A glutamate near the end of a helix, met by two tyrosines and an arginine of the starting antibody Fv, was the most distinctive residue of the site on the target, an acylphosphatase from Desulfovibrionaceae. All structures and binding effects described here were model predictions, and experiments might show otherwise.

The target sequence was: MLSYTCVVEGKVTGGNFQSWVQSTAQLLGLKGWVRNVADRKAEILLQGDAAKFTAFREHLLAEAPIVDRGEITCNTIEYDKVFDVFEIRG

The starting Fv was: VH: QVQLVQSGAEVKKPGASVKVSCKASGYINILDYIHWVRQAPGQGLEWMGYINLKNGRTKYNEKFKGKATMTSDTSASTAYMELSSLRSDDTAVYYCARLDEFILLPLYWGQGTTVTVSS VL: DIVMTQSPSTLSASVGDRVTITCKASQSVDNKLAWYQQKPGKAPKLLISDASKLQSGVPSRFSGSGSGTEFTLTISSLQPDDFATYFCQQIRLLTITFGQGTKLEIK

Backbone model:
């Protein structure tokens, strides 16, 4: 089972970024979490099959509501915990 | 069930405008993108752009900026495309298509709307 | 922008023939290439996704191959219903590009 992480640079606070991520992940059947780690940095953890992650990444890159967007970098990772929901963690 | 129903054929004079509608059946969400594709008589398919039905966000093929304006009415589940300053070379069939959010391909197509611009 | 170039533009063939249509992309699209069939007066119909994945209900005489920049659609034994126009298509960041089309005519 593979997990994915995405690091998002850009203004992710003061808007609907986290709710957009949660809704998009839920619609695509992905689990995990999103958190804002700074005003201009968020981390997303995703669990699901590769096709669903690929679709998520395409939507993220194309349409995510990020003001002054910087780099978005995603990687496949090993992760010991399995999630059954997609949640917002702060 | 996803269905796209477009407005009927239009005949216009040069210089006029036309607004084509595309009604999507069923629930809409933040991944409901309606793409517009034109096909001039005897010609291939040209992508014009897309609109997100939920939030109205658009992206245009540069060729059609200034010619086409895409809007939506979320409460009516309807996308619109307006063509301004019509010319005879705007004569075409205009299709709307819904992107399948998992395979990322236009899978569901409207029946097409023929716009004829004649002097 | 990615440019998709098909060849030939027109192809004349007989029922029973094997035909091949090619599509070249101006830069790599990996395997993210689709093929559509369009008959006069109808909207396009998806035949093949991801270069080679046959869509449900599409006859097995259709096949696709390729990756990167060069792709082919093959019809192993033409049937009367196969005379139509064929388009390759790619999508990236929700932006679509079609090839110019290949008209397959009866001869």
């Amino acid at each position: 089972m593979l997990s994915y992480t995405c690091v998002v640079e850009g203004k992710v606070t003061g808007g609907n970024f986290q709710s957009w991520v949660q809704s998009t992940a839920q619609l695509l059947g992905l689990k995990g979490w999103v958190r804002n780690v700074a005003d201009r940095k968020a981390e997303i953890l995703l669990q699901g099959d590769a096709a669903k992650f690929t679709a998520f990444r395409e939507h993220l890159l194309a349409e995510a509501p990020i003001v002054d967007r910087g780099e978005i970098t995603c990687n496949t990772i090993e992760y010991d915990k399995v999630f059954d929901v997609f949640e917002i963690r702060g | 069930q996803v269905q796209l129903v477009q407005s009927g054929a239009e005949v216009k004079k040069p210089g006029a405008s036309v607004k084509v509608s595309c009604k999507a059946s069923g629930y809409i969400n933040i991944l409901d993108y309606i793409h517009w594709v034109r096909q001039a008589p005897g010609q291939g398919l040209e992508w014009m752009g897309y609109i997100n039905l939920k939030n109205g966000r658009t992206k245009y093929n540069e060729k059609f900026k200034g010619k086409a304006t895409m809007t939506s009415d979320t409460s009516a589940s309807t996308a619109y495309m307006e063509l301004s300053s019509l010319r005879s070379d705007d004569t075409a069939v205009y299709y709307c298509a819904r992107l399948d959010e998992f395979i990322l391909l236009p899978l569901y197509w409207g029946q097409g709307t023929t716009v004829t611009v004649s002097s | 922008d990615i440019v998709m170039t098909q060849s030939p533009s027109t192809l004349s063939a007989s029922v029973g023939d094997r035909v091949t249509i090619t599509c070249k992309a101006s830069q790599s699209v990996d395997n993210k290439l689709a093929w559509y069939q369009q008959k006069p007066g109808k909207a396009p119909k998806l035949l093949i996704s991801d270069a080679s994945k046959l869509q449900s209900g599409v006859p097995s005489r259709f096949s696709g191959s390729g990756s990167g920049t060069e792709f082919t659609l093959t019809i192993s034994s033409l049937q009367p219903d196969d005379f139509a126009t064929y388009f390759c298509q790619q999508i990236r960041l929700l932006t679509i590009t079609f090839g110019q089309g290949t008209k397959l005519e009866i001869k």

Binder residues are marked HC (heavy chain) or LC (light chain), unmarked residues belong to the target, and numbering is sequential along each chain. Each mutant was built on and compared with the baseline, the best design up to that point.

The first mutant, HC E101→V + LC L93→E, replaced a glutamate that rested on L28 and a leucine that touched L61 and made a backbone hydrogen bond to E58. Relative to the baseline, it was predicted to be a far poorer binder. No reliable pose emerged, although repulsion between the new glutamate and E58 may have contributed.

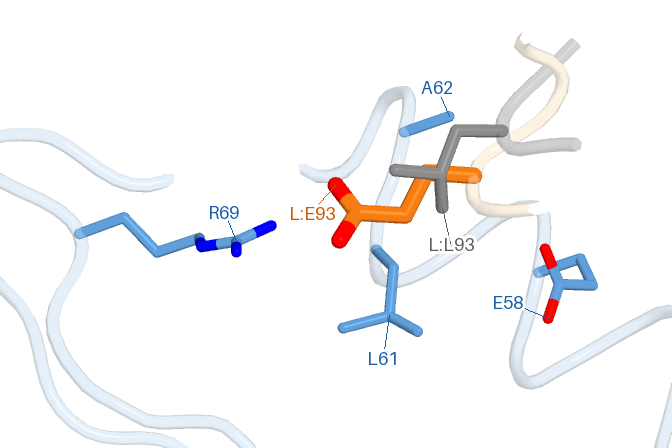
LC L93→E is shown near E58, L61 and A62, with the old side chain gray, the new one orange and target residues blue. Here and below, any dashes link polar atoms that lie close in one sampled model; a bond that most other predictions lack is treated as absent in the text.

In HC L31→H + LC L94→W, the first leucine had lain against L27, L28 and H59, and the second against A62. The computed effect on binding was a large reduction. The Fv could not be placed with confidence; a polar ring among leucines and excess bulk beside A62 were both possible causes.

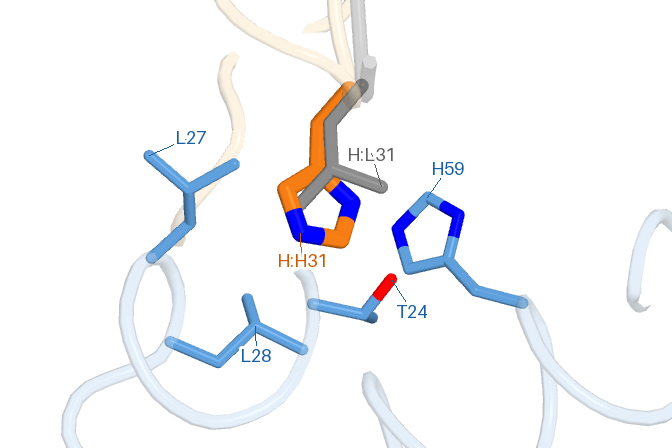
HC L31→H is overlaid on the baseline pose beside T24, L27, L28 and H59.

HC N29→M + HC Y33→H changed an asparagine touching L27 and a tyrosine touching H59 and E63. Engineered into the baseline, the pair greatly loosened predicted binding. The pose was uncertain, and neither substitution could be blamed individually.

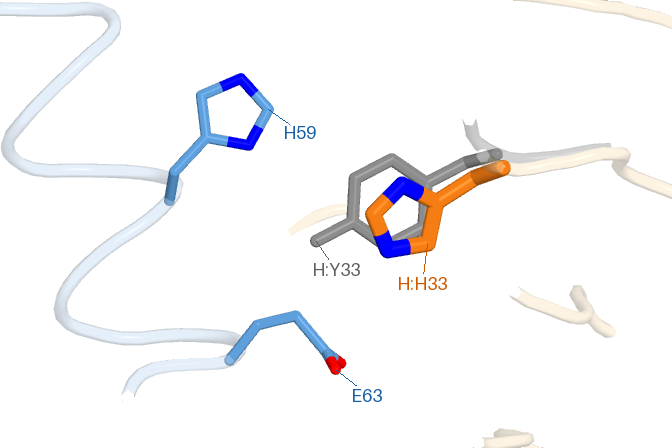
HC Y33→H is overlaid on the baseline pose beside H59 and E63.

HC N55→R lengthened a CDR-H2 residue that had no consistent contact with the target. It was a predicted gain for binding and became the baseline. The arginine formed a salt bridge with E63 and a hydrogen bond to its backbone, while HC L31 gained contact with T24. Its reach and positive charge probably suited an acidic residue that asparagine had not engaged.

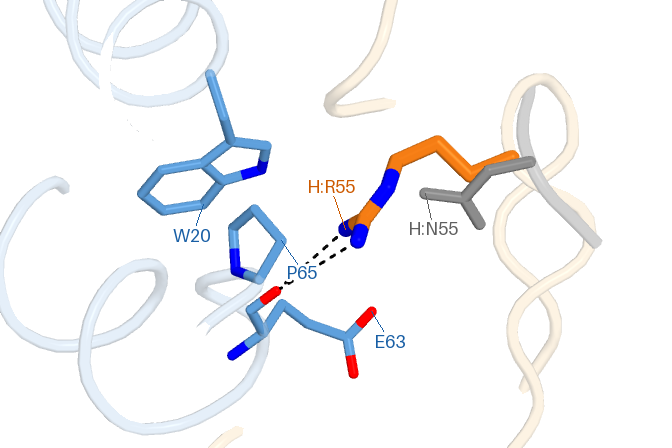
HC N55→R is shown with W20, E63 and P65.

The next mutant, HC N29→F + HC Y50→N, altered the asparagine beside L27 and a tyrosine that lay against E63 and hydrogen-bonded to it. It severely hurt modelled binding. No dependable structure resulted, but asparagine was plausibly too short to take over the tyrosine's role.

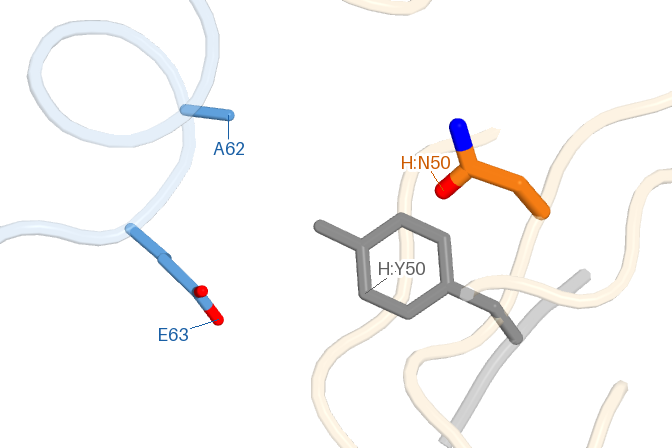
HC Y50→N is shown with A62 and E63.

HC I30→Q + HC L31→I altered neighbours in CDR-H1, the first touching S23, T24 and L27, the second T24, L27, L28 and H59. Incorporating both was predicted to reduce affinity sharply. The binding mode was unresolved, leaving added polarity and altered branching as possible explanations.

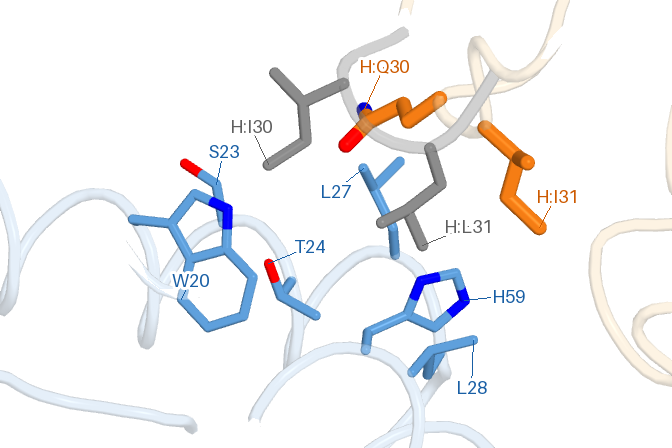
HC I30→Q + HC L31→I is overlaid on the baseline pose beside S23, T24, L27, L28 and H59.

HC I30→Q alone replaced the same isoleucine over S23, T24 and L27. It made the Fv a much poorer predicted binder than the baseline, again without a trustworthy pose. This substitution was therefore sufficient for a large loss, suggesting that this face of the helix preferred a nonpolar side chain to an amide that is costly to desolvate.

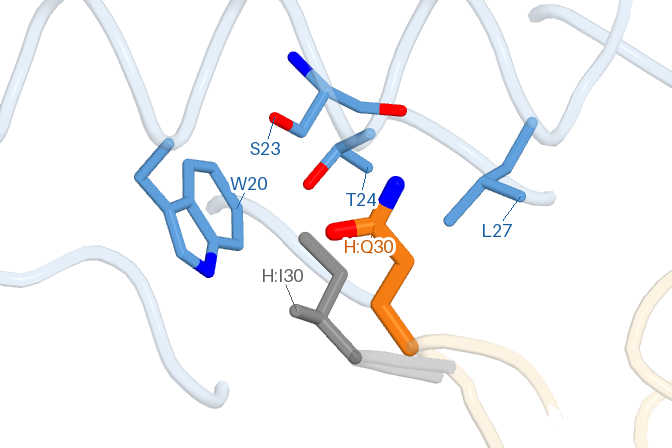
HC I30→Q is overlaid on the baseline pose beside W20, S23, T24 and L27.

HC R55→L + HC F102→L replaced the arginine paired with E63 and a CDR-H3 phenylalanine resting on L28. The computed effect was an improvement, and both substitutions were carried forward. HC L102 now lay against K52, whereas HC L55 made no lasting contact and HC I30 lost T24. A better fit of leucine at HC 102 may have outweighed the lost salt bridge, although neither change was tested alone.

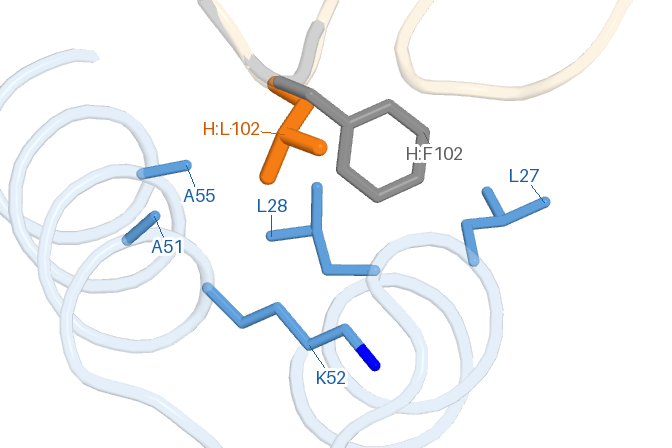
HC F102→L is shown with L28, K52 and A55.

HC Y33→L + LC L93→G removed a tyrosine by then hydrogen-bonded to E63 and the leucine side chain beside L61. Introduced into the baseline, the pair loosened predicted binding. HC L33 only grazed E63, and LC G93 kept the backbone hydrogen bond to E58 but lost L61. New contacts from HC N52 to E63 and from LC L94 to H59 apparently failed to compensate for the smaller side chains.

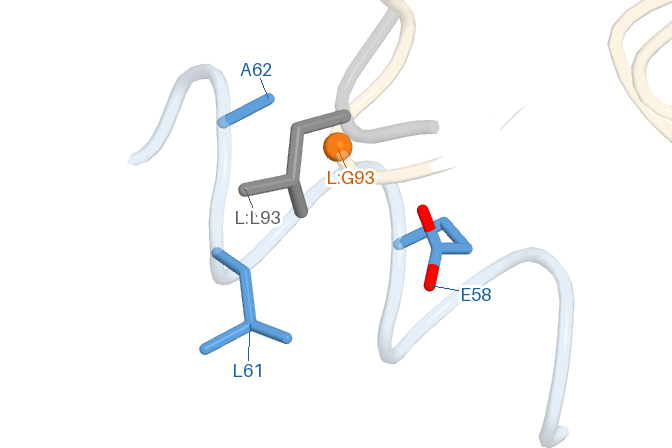
LC L93→G is shown with E58, L61 and A62.

HC L102→F + LC L94→Q exchanged the leucines touching K52 and A62, respectively. It was a large predicted loss for binding, with no credible pose. Since earlier baselines had accommodated the phenylalanine, a polar glutamine beside A62 was a reasonable suspect, though its effect was not isolated.

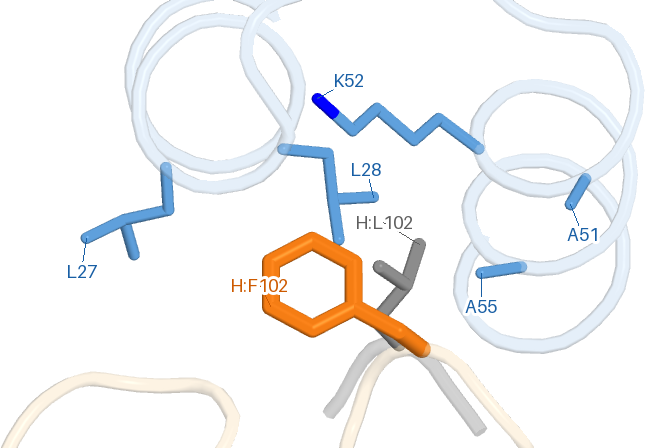
HC L102→F is shown with L28, K52 and A55.

Another mutant, HC L31→T + HC R57→Y, involved the leucine set among T24, L27, L28 and H59 and an arginine salt-bridged to E63. It badly hurt computed binding. The Fv's placement was doubtful, and either reduced hydrophobic contact or the missing charge could have been responsible.

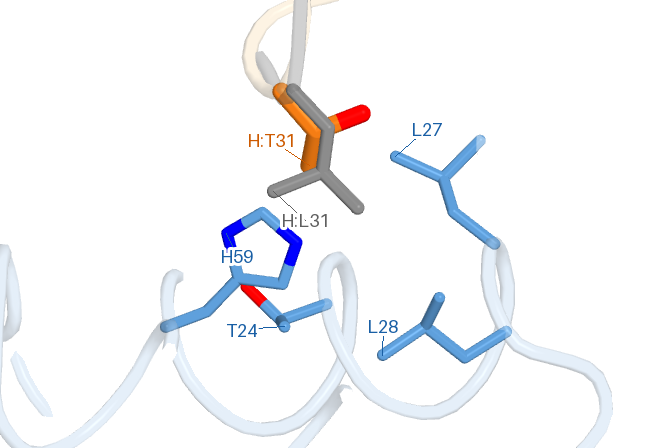
HC L31→T is overlaid on the baseline pose beside T24, L27, L28 and H59.

HC L99→W enlarged a CDR-H3 residue at the fringe of H59. Incorporating it was expected to reduce affinity. Tryptophan engaged H59 no better, and although HC L102 gained L28, HC E101 lost the backbone hydrogen bond it had been making to H59. The bulky ring may have shifted the loop.

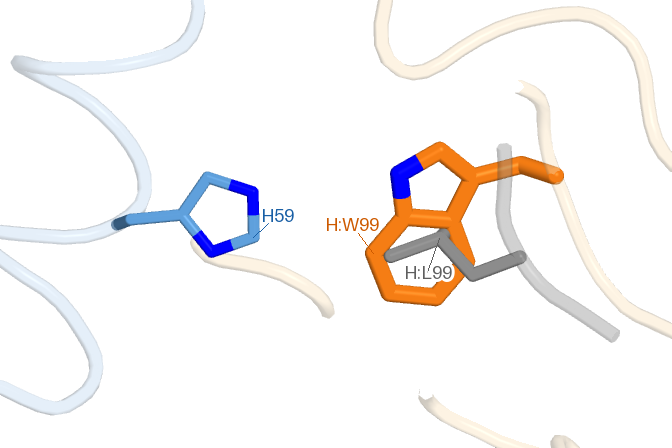
HC L99→W is shown with H59.

HC L102→D put an acid in place of the leucine against K52. Relative to the baseline, the mutant was a far poorer predicted binder. The aspartate did form a salt bridge with K52, but HC E101 lost both its contact with L28 and its backbone hydrogen bond to H59. The new ion pair seemingly could not repay the disturbance next door.

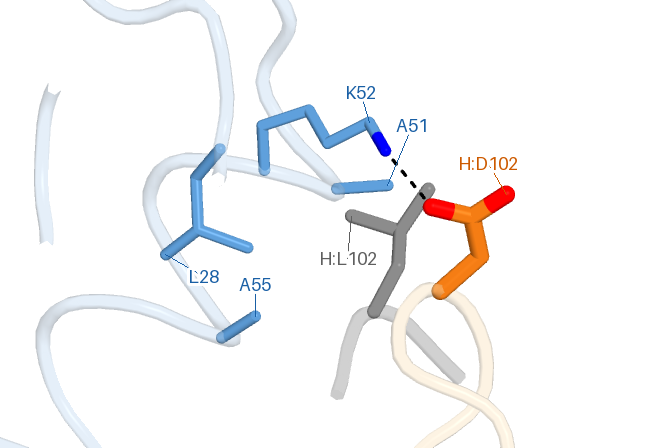
HC L102→D is shown with L28, K52 and A55.

HC N29→D + HC L99→E introduced acids where asparagine had touched L27 and leucine had brushed H59. The modelled effect on binding was a steep reduction. Without a reliable pose the cause remained open, but the charges may have been hard to bury against a site that was partly hydrophobic and partly acidic.

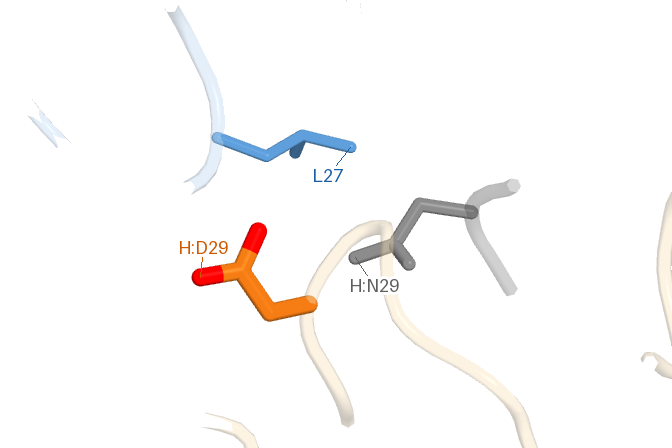
HC N29→D is overlaid on the baseline pose beside L27.

HC L55→R + LC I91→R replaced two residues with no persistent target contact. Engineered into the baseline, the pair tightened predicted binding and was retained. HC R55 again bonded to the side chain and backbone of E63, and LC R91 formed a salt bridge with E58. HC I30 regained T24, while LC L93 traded its hydrogen bond to E58 for packing. Pairing both glutamates with arginines probably explained the gain, though each one's share was unknown.

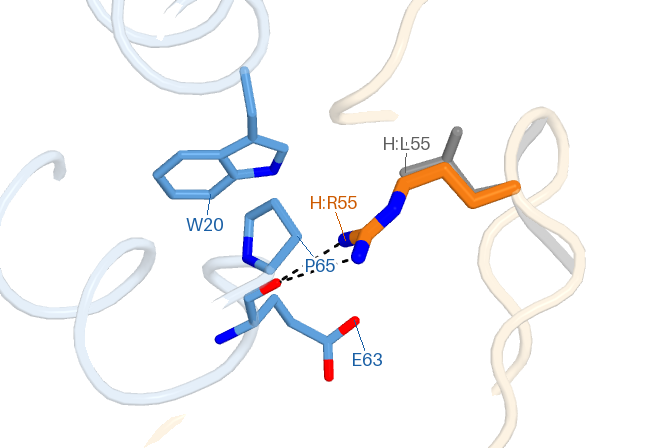
HC L55→R is shown with W20, E63 and P65.

HC R55→Y + HC E101→W changed an arginine bound to E63 and the glutamate contacting L28 and H59. It was a computed loss for binding. HC Y55 merely skimmed the target's N16, and HC W101 kept the backbone hydrogen bond to H59 but not the contact with L28. Neither ring appeared to replace the interactions it displaced.

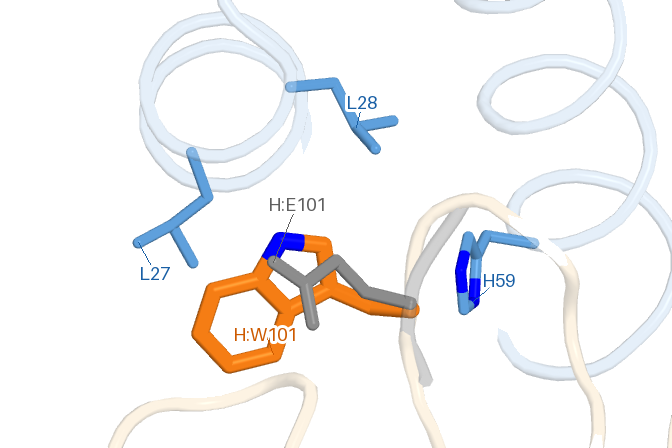
HC E101→W is shown with L27, L28 and H59.

The mutant HC Y33→L + HC R55→I replaced two hydrogen-bonding partners of E63. It hurt predicted binding. HC L33 scarcely reached E63 and HC I55 found no stable partner, while HC I30 lost T24 and LC L93 lost E58 and A62. HC N52 gained a hydrogen bond to E63, presumably too little to offset these losses.

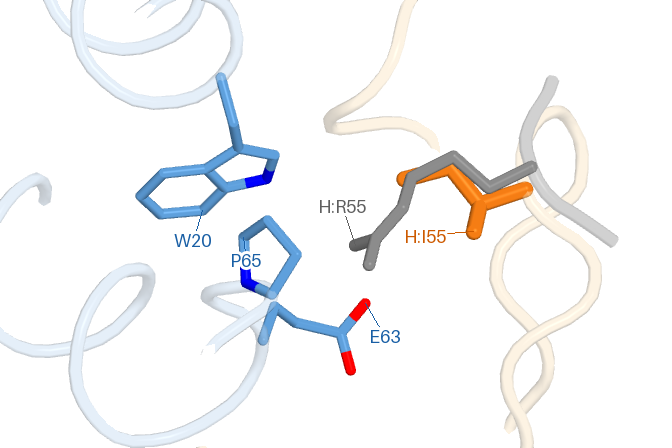
HC R55→I is shown with W20, E63 and P65.

The best design overall differed from the start by HC N55→R + HC F102→L + LC I91→R. It was predicted to bind far better than the starting Fv, through a confidently modelled interface.

Its sequence was: VH: QVQLVQSGAEVKKPGASVKVSCKASGYINILDYIHWVRQAPGQGLEWMGYINLKRGRTKYNEKFKGKATMTSDTSASTAYMELSSLRSDDTAVYYCARLDELILLPLYWGQGTTVTVSS VL: DIVMTQSPSTLSASVGDRVTITCKASQSVDNKLAWYQQKPGKAPKLLISDASKLQSGVPSRFSGSGSGTEFTLTISSLQPDDFATYFCQQRRLLTITFGQGTKLEIK

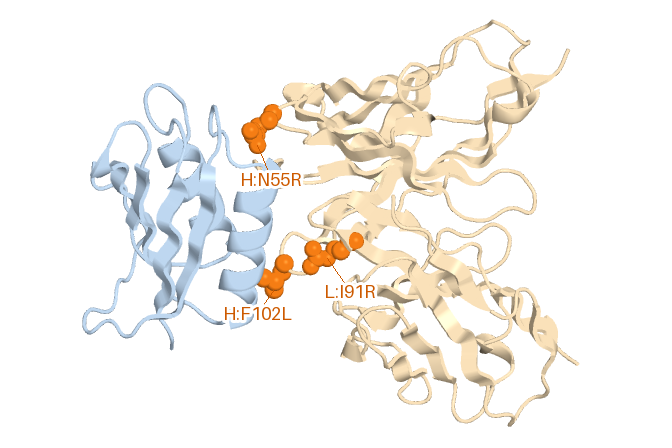
The final complex is shown with the target pale blue, the binder pale orange and the side chains that differ from the start as orange spheres.

Taken together, the predictions favored positive charges and hydrogen-bond donors around the site's two glutamates: HC Y33, HC Y50, HC R55 and HC R57 at E63, and LC K32 and LC R91 at E58. Along the helices they favored aliphatic side chains, with HC I30 and HC L31 covering the face from W20 to L28, HC L102 against L28 and K52, HC L104 against A55, E58 and H59, and LC L93 and LC L94 around L61 and A62. They also appeared to favor a CDR-H3 that preserved the backbone hydrogen bond between HC E101 and H59.

The clearest changes to avoid, each tested alone, were glutamine at HC 30, tryptophan at HC 99 and aspartate at HC 102. Double mutants argued less directly against polar replacements for the interface leucines and against removing the tyrosines at E63. In these models, a new salt bridge seemed most useful when it came from an otherwise idle position and left the neighbouring packing intact.